# A two-helix minibinder on a nematode BOD1/SHG1 protein

The surface this binder covers is a long stretch of helices on a BOD1/SHG1 domain-containing protein from *Caenorhabditis*. Leucine, isoleucine and valine side chains line much of it, with charged residues scattered among them. The binder, a 71-residue minibinder, lays two helices across this surface.

Target sequence: MIVSQRNCHTENKRMSGSLVDERSIVAKVDMELKKGGTFDKLRKKATEHIKESELLQRIEKETLQKVDEIMESFSNISKEEIQRKLREYISSNHQMRNDINRQTRIELDKSWVQDTLKEEIEEKVTKQLEDMV

Starting binder: EEEEEEEEEEEEFEKALDKFIDAAIDRMEGGGDAEEALQKLLAMFLALALFPQFRKFIKKLYKALRKPKKK

The predicted pose of the binder on its target:
Amino acid sequence: MIVSQRNCHTENKRMSGSLVDERSIVAKVDMELKKGGTFDKLRKKATEHIKESELLQRIEKETLQKVDEIMESFSNISKEEIQRKLREYISSNHQMRNDINRQTRIELDKSWVQDTLKEEIEEKVTKQLEDMV
Amino acid sequence: EEEEEEEEEEEEFEKALDKFIDAAIDRMEGGGDAEEALQKLLAMFLALALFPQFRKFIKKLYKALRKPKKK
């Protein structure tokens, strides 16, 4: 009985059900999209859109206000101490991180992004799967 | 593997955070022109947040292409 109708296989040559294929193919497609410029194109356009949003302006304003507060609260504070206090403030600001992630998801859900990625990813994944046979 | 890539992305995030912090302080100390540098560093920070979302999207599409078709 022919188990694989596309290729004649010996038992030693068959690659059946390897989960390693997923990780390998995803990594290769990710690298190909980065080398081909697709990632950079999407990154630049999403960055331009997020820079125009109120989120970025709000984050900048809140951060500068915090620097002002630190400088008013501590006389003769060194730059290194300001850096440390500001880093602690930003690191504990989970709302800022969550807002950035949400805005990024909004950009990725736009139709021009989805259509471009679908076509390129389908092509590259299919090619990788064919190359592994 | 994935844990190593996550650690590298976290290191890049921490580097971008340090640059953002430096730009914010420099603006307050040096005056006027740090705003564009701060906006650029914030834009780089936001762009680096795209990395994990991009890989998740590739994984979703890979799994869709590998699923057996249902009728």
């Amino acid at each position: 009985m022919i188990v694989s109708q596309r290729n004649c296989h010996t038992e030693n040559k068959r690659m059946s059900g390897s989960l390693v294929d997923e990780r390998s193919i995803v990594a290769k497609v990710d690298m190909e999209l980065k080398k081909g410029g697709t990632f950079d194109k999407l990154r630049k356009k999403a960055t331009e859109h997020i820079k125009e949003s109120e989120l970025l302006q709000r984050i900048e304003k809140e951060t500068l206000q915090k620097v002002d507060e630190i400088m008013e609260s501590f006389s003769n504070i060194s730059k290194e101490e300001i850096q440390r206090k500001l880093r602690e403030y930003i690191s504990s600001n989970h709302q800022m991180r969550n807002d950035i992630n949400r805005q990024t998801r909004i950009e990725l859900d736009k139709s021009w992004v989805q259509d471009t990625l679908k076509e390129e990813i389908e092509e590259k994944v299919t090619k990788q799967l064919e190359d592994m046979v | 593997e994935e844990e190593e890539e996550e650690e590298e992305e976290e290191e890049e995030f921490e580097k971008a955070l340090d640059k953002f912090i430096d730009a914010a302080i420099d603006r307050m100390e040096g005056g006027g022109d740090a705003e564009e540098a701060l906006q650029k560093l914030l834009a780089m920070f936001l762009a680096l947040a795209l990395f994990p979302q991009f890989r998740k999207f590739i994984k979703k599409l890979y799994k869709a292409l590998r699923k057996p078709k249902k009728k």

Every structure and every verdict on binding here comes from computation, not experiment. Each step edits the binder and is compared with the best design so far.

## Along the second helix

What happens with histidine in place of Tyr62 and threonine in place of Leu65? Predicted binding is reduced. Binder Tyr62 lies against target Glu22, Ile25, Val125 and Leu129, and binder Leu65 against Val125. With the smaller, more polar pair, the binder can no longer be placed with confidence. Lost hydrophobic cover is a plausible cause, though either edit could be responsible.

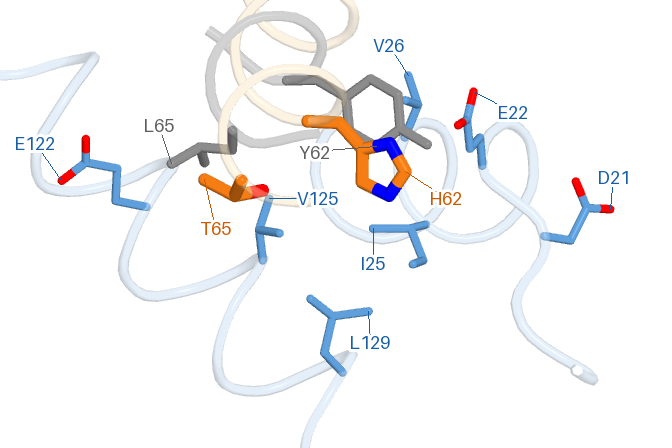
Histidine and threonine at binder positions 62 and 65 near target Ile25, Val125 and Leu129, with old side chains gray, new ones orange and target residues blue. In every panel, a dashed line is a polar contact in that particular model; the description keeps to bonds found in a majority of the models.

How does histidine in place of Leu50 fare? Computed binding goes down. The leucine rests against target Arg43 and Leu108, while the histidine variant has no reliable pose. A polar ring probably suits this largely greasy spot poorly, and the starting design stands.

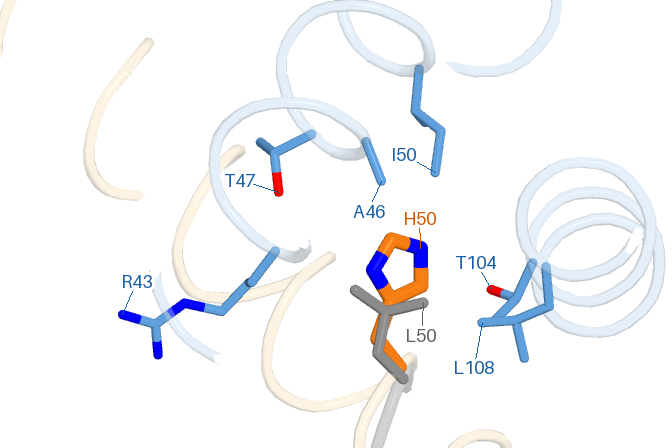
Histidine in place of Leu50, near target Arg43, Thr104 and Leu108.

What about serine in place of Ala43, together with methionine in place of Phe54? Predicted affinity increases. The alanine only grazes target Thr47, whereas the serine hydrogen-bonds to target Arg43, which loses its contact with binder Leu50. The methionine keeps the phenylalanine's contacts with target Leu33, Phe39 and Leu117, and trades Leu42 for Lys34. The new hydrogen bond or the more flexible side chain could explain the gain, and both edits are carried forward.

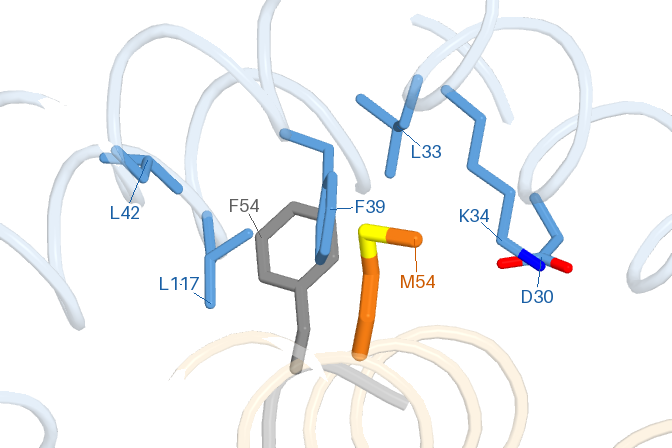
Methionine in place of Phe54, among target Leu33, Lys34, Phe39 and Leu117.

## Helix ends and neighbouring patches

Does anything change with isoleucine in place of Met28 and leucine in place of Ala47? The pair is predicted to weaken binding. Position 28 stays on target Leu64 and Val67 and exchanges Asp68 for Met71. Position 47 keeps target Phe39 and adds Arg43. These contacts look reasonable and do not explain the drop, so neither edit can be singled out.

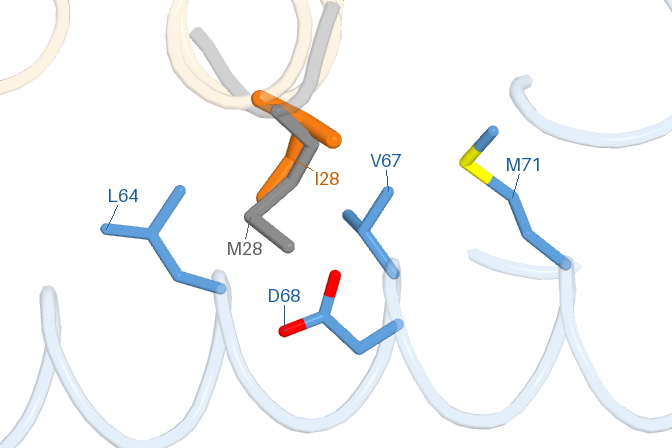
Isoleucine in place of Met28, beside target Leu64, Val67, Asp68 and Met71.

What does leucine in place of Lys70 do? Predicted binding is essentially unchanged. This position sits in the binder's tail, where neither side chain makes lasting contact with the target. A hydrophobic residue has nothing to bury against here, and the lysine stays.

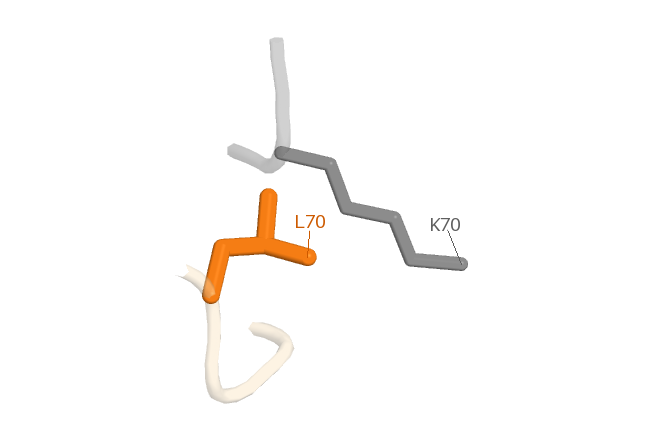
Leucine in place of Lys70, with the old binder laid onto the new pose and no target residue close enough to draw.

And isoleucine in place of Leu38, with valine in place of Ile58? Computed binding holds about level. The new isoleucine meets the same target residues as the leucine: Leu56, Ile59 and Glu60. The shorter valine lets go of target Asp30 and Leu33 but keeps Val26, Val29 and Ile121. Both conservative edits seem tolerated, but neither is adopted.

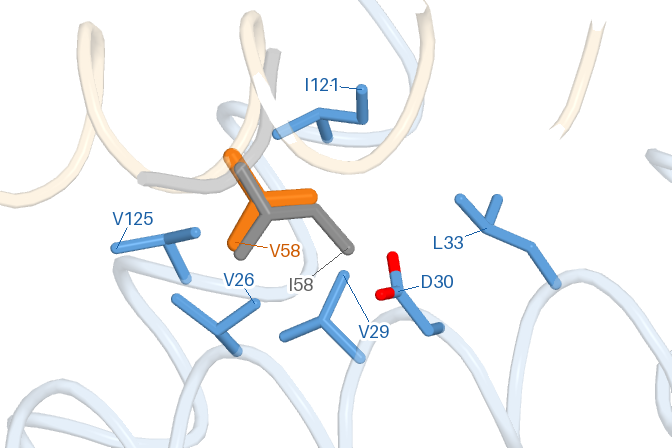
Valine in place of Ile58, near target Val26, Val29, Leu33 and Ile121.

What comes of methionine in place of Glu35? The design is expected to be a stronger binder. The glutamate sits close to target Glu60, negative charge beside negative charge. Methionine lies against target Leu56, Gln57 and Glu60, and its backbone hydrogen-bonds to Glu60. Binder Phe45 also gains contact with target Asn101 and Thr104. This lone edit probably works by replacing repulsion with packing, and it joins the best design so far.

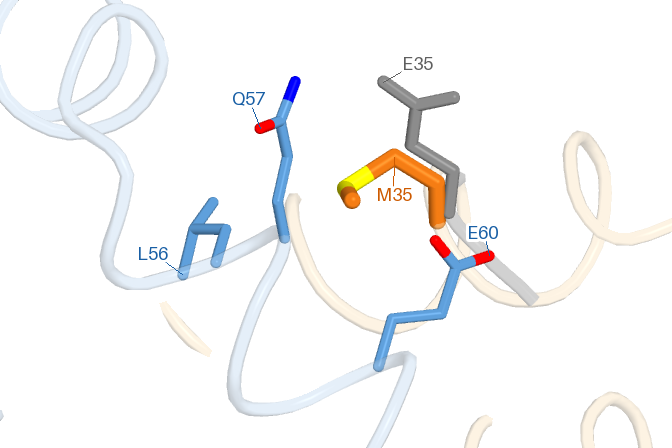
Methionine in place of Glu35, beside target Leu56, Gln57 and Glu60.

## The hydrophobic faces of both helices

How does the interface take valine in place of Phe20 and tryptophan in place of Leu46? Computed binding goes down sharply. The phenylalanine spans target Thr63 and Ile90, while valine only skims Thr63, and neighbouring binder Ile21 loses Ile90 too. Tryptophan gives up the leucine's contacts with target Thr47 and Ile50 and reaches toward Phe39, Leu42, Arg43, Glu107 and Leu108. A gap under one helix, crowding under the other, or both may be at work.

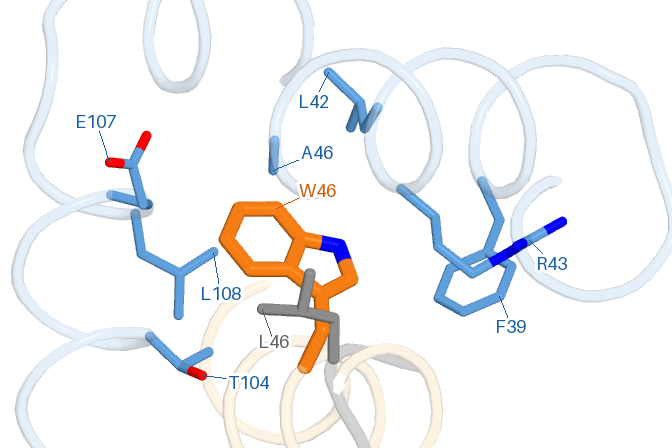
Tryptophan in place of Leu46, among target Phe39, Leu42, Arg43, Thr104 and Leu108.

What follows from alanine in place of Leu61? Predicted affinity stays about the same. The leucine touches target Lys118, Ile121 and Glu122, and the alanine touches Glu122 and Val125. Binder Gln53 meanwhile gains a hydrogen bond to target Gln114. The leucine's bulk appears dispensable, but with no gain it remains.

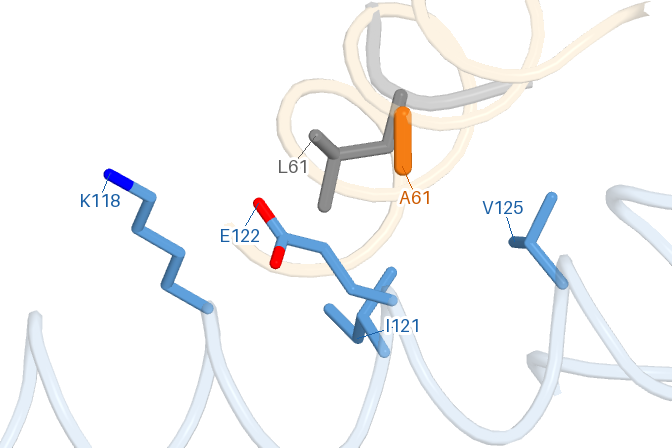
Alanine in place of Leu61, near target Lys118, Ile121, Glu122 and Val125.

What is the effect of valine in place of Met28 and alanine in place of Phe45? Predicted binding is improved. By this point the methionine has no consistent target contact, whereas valine settles against target Leu64 and Val67. Alanine gives up the phenylalanine's packing against target Ile100, Asn101 and Thr104, keeping only a light touch on Ile100 and Thr104.

Elsewhere, binder Phe13 meets target Arg97, binder Phe20 shifts from target Ile90 to Ile59, and binder Tyr62 hydrogen-bonds to the backbone of target Ser18. The smaller side chains may let the helices seat differently. Their separate effects are unknown, and both are kept.

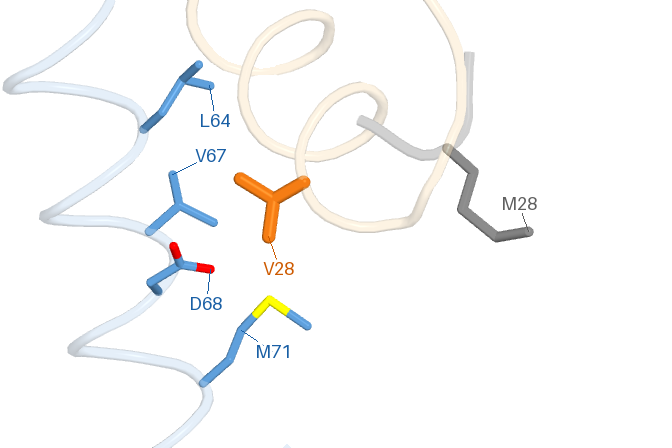
Valine in place of Met28 near target Leu64 and Val67, with the old binder laid onto the new pose.

Do asparagine in place of Asp22 and isoleucine in place of Phe57 make a difference? Computed binding hardly moves. Asparagine preserves the hydrogen bond to target Gln83, which suggests the bond needs no charge. Isoleucine loses target Lys118 but still covers Leu117 and Ile121, so an aromatic ring seems optional there. The best design so far stays as it is.

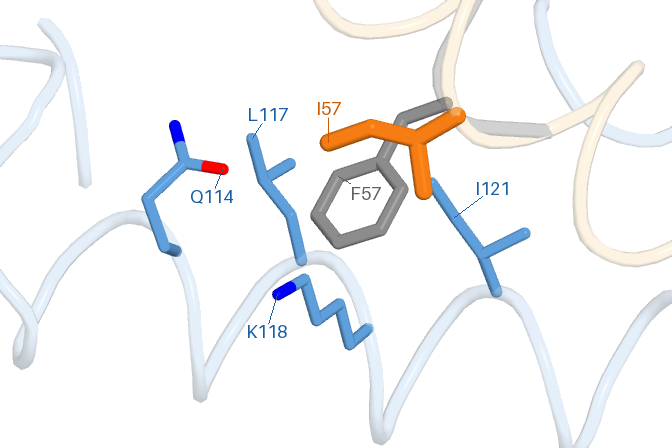
Isoleucine in place of Phe57, beside target Leu117, Lys118 and Ile121.

## Around target Leu108 and Ile121

Where do tryptophan in place of Gln39 and isoleucine in place of Leu50 lead? Predicted affinity decreases. Tryptophan keeps the glutamine's contact with target Lys51 and adds Leu56. Isoleucine stays on target Phe39 and Leu108 but swaps Leu42 for Arg43, and binder Leu46 loses target Leu108. Branching close to the backbone may fit position 50 less well, although the tryptophan could also be the cause.

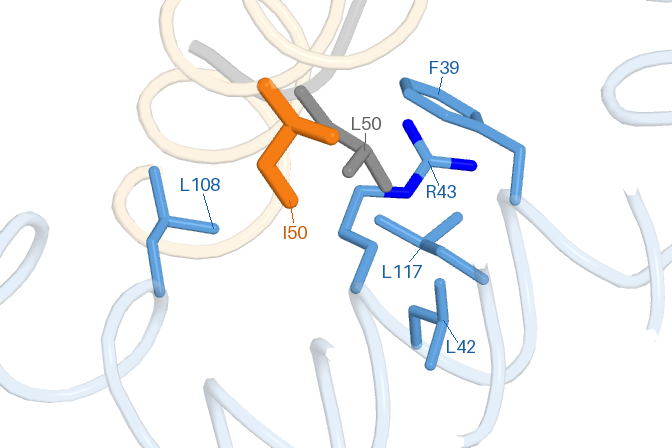
Isoleucine in place of Leu50, among target Phe39, Leu42, Arg43 and Leu108.

What about isoleucine in place of Leu61 and tryptophan in place of Leu65? Predicted binding is about the same. Position 61 keeps target Ile121 and Glu122 while exchanging Lys118 for Val125. The tryptophan leaves target Glu122 and Val125 for Leu129. Hydrophobic cover seems to be redistributed along this target helix with no net benefit, and both leucines stay.

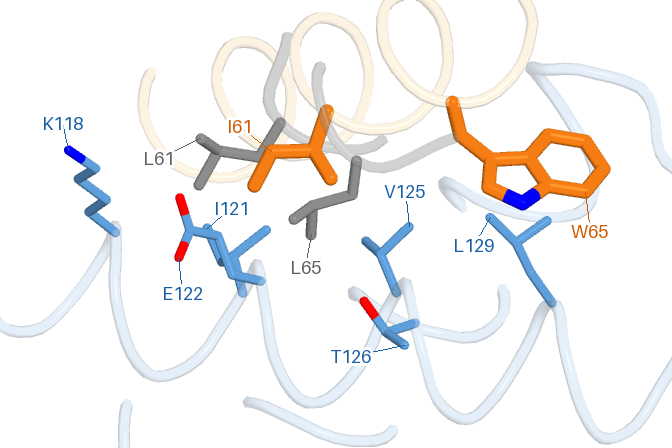
Isoleucine and tryptophan at binder positions 61 and 65, near target Ile121, Glu122, Val125 and Leu129.

How does serine in place of Ala49 turn out? The edit is predicted to weaken binding. Both side chains only brush target Thr104 and Leu108, so the direct contacts say little. Elsewhere, binder Leu46 loses target Leu108, and binder Tyr62 loses its hydrogen bond to target Ser18. Serine favors helices less than alanine and adds a hydroxyl with no evident partner, which might account for the cost.

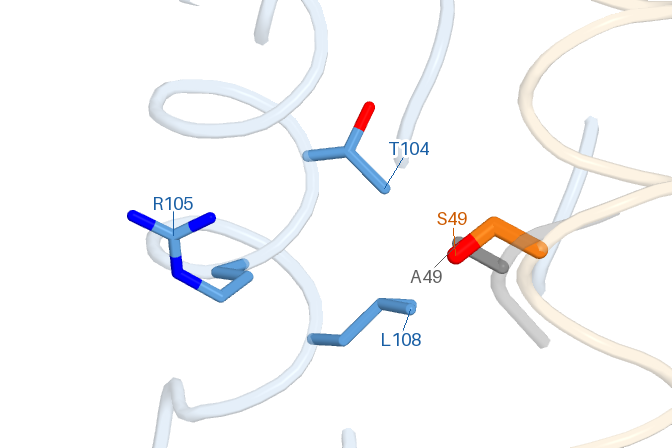
Serine in place of Ala49, near target Thr104, Arg105 and Leu108.

What happens with alanine in place of Val28 and phenylalanine in place of Leu50? This design is expected to be a weaker binder. Alanine keeps target Val67 but loses Leu64. Phenylalanine meets target Phe39, Leu42 and Leu108, just as leucine does, while binder Leu46 again loses target Leu108. The cause could be too little side chain at position 28 or too much at position 50.

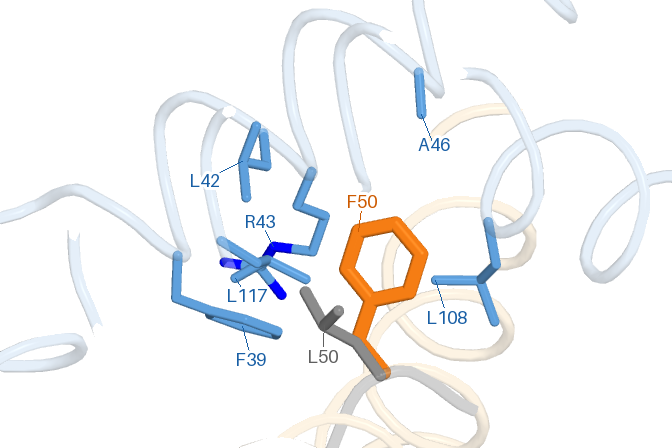
Phenylalanine in place of Leu50, among target Phe39, Leu42 and Leu108.

And arginine in place of Glu9, with threonine in place of Ala49? Computed binding shows no real change. The glutamate has no regular target partner, and the arginine brings a positive charge near target Lys34, also positive. Threonine makes firmer contact with target Thr104 than alanine does. Its extra methyl group may offset the costs it shares with serine, but the accompanying arginine clouds that comparison. Neither edit is retained.

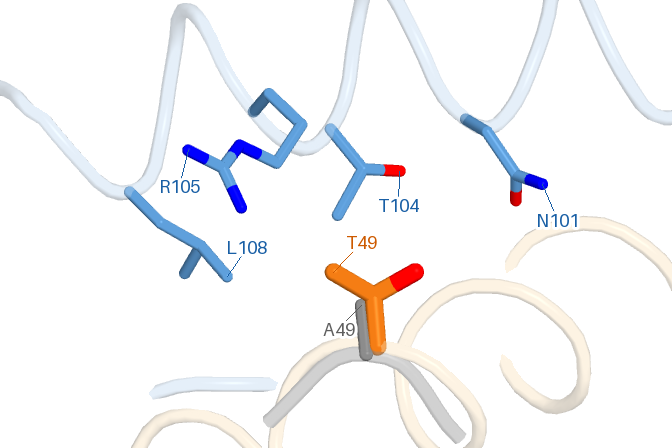
Threonine in place of Ala49, near target Asn101, Thr104 and Leu108.

What do isoleucine in place of Phe57 and alanine in place of Ile58 bring? Predicted affinity is roughly unchanged. Isoleucine matches the phenylalanine's contacts with target Leu117, Lys118 and Ile121. Alanine keeps only target Val26, losing Val29, Asp30, Leu33 and Ile121. Binder Gln53 gains a hydrogen bond to target Gln114, but the contacts do not clearly explain why so much packing can go. The pair is not carried forward.

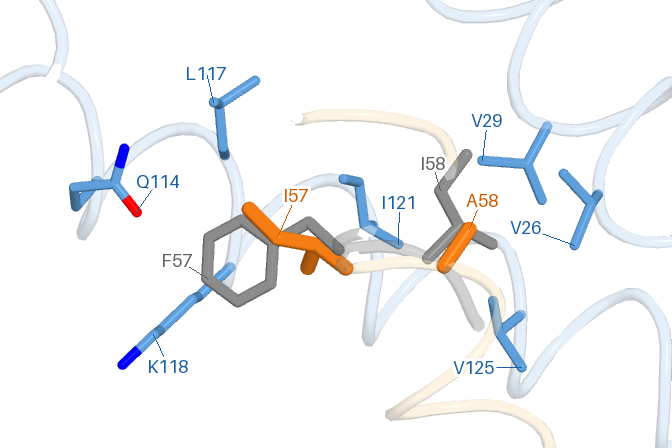
Isoleucine and alanine at binder positions 57 and 58, near target Val26, Val29, Leu117 and Ile121.

## The whole interface

The best design overall has valine in place of Met28, methionine in place of Glu35, serine in place of Ala43, alanine in place of Phe45 and methionine in place of Phe54. Its predicted binding is far stronger than that of the starting design, and its interface is modelled with confidence.

Final binder: EEEEEEEEEEEEFEKALDKFIDAAIDRVEGGGDAMEALQKLLSMALALALFPQMRKFIKKLYKALRKPKKK

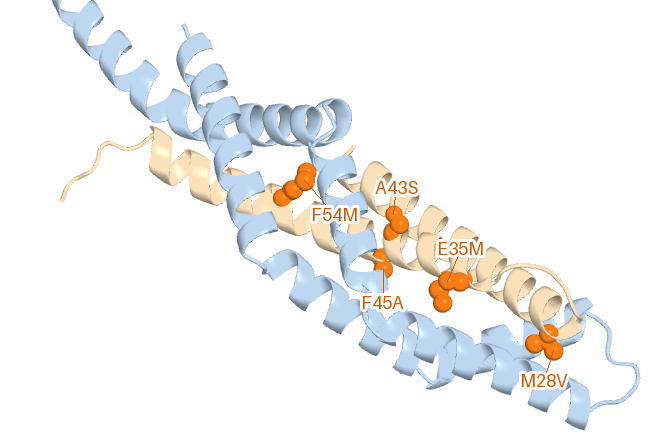
The final complex, with the target pale blue, the binder pale orange and side chains that differ from the start as orange spheres.

## What this surface asks of a binder

The predictions favor moderately sized hydrophobic side chains along the second helix. Binder Leu50 covers target Phe39, Leu42 and Leu108, and every design that replaces it has lower predicted binding, though only histidine is tried alone. Binder Leu46 fits against target Thr47 and Ile50, and Tyr62 and Leu65 cover the patch around target Val125. Binder position 35 gives the clearest gain, favoring neutral methionine over an acid beside target Glu60.

On the first helix, binder Phe20 and Ile21 supply hydrophobic contact, while Asp18 and Asp26 form salt bridges, untested here, with target Arg87 and Lys79. Two combinations are favored as pairs: binder Ser43, hydrogen-bonded to target Arg43, with Met54, and the compact Val28 with Ala45. Binder positions 57, 58 and 61 tolerate smaller nonpolar residues, and a hydrophobic residue at position 70 adds nothing.

The predictions argue against histidine at binder position 50, serine at 49, and small polar residues at 62 and 65 together. The largest predicted loss comes from shrinking binder Phe20 while enlarging Leu46 to tryptophan.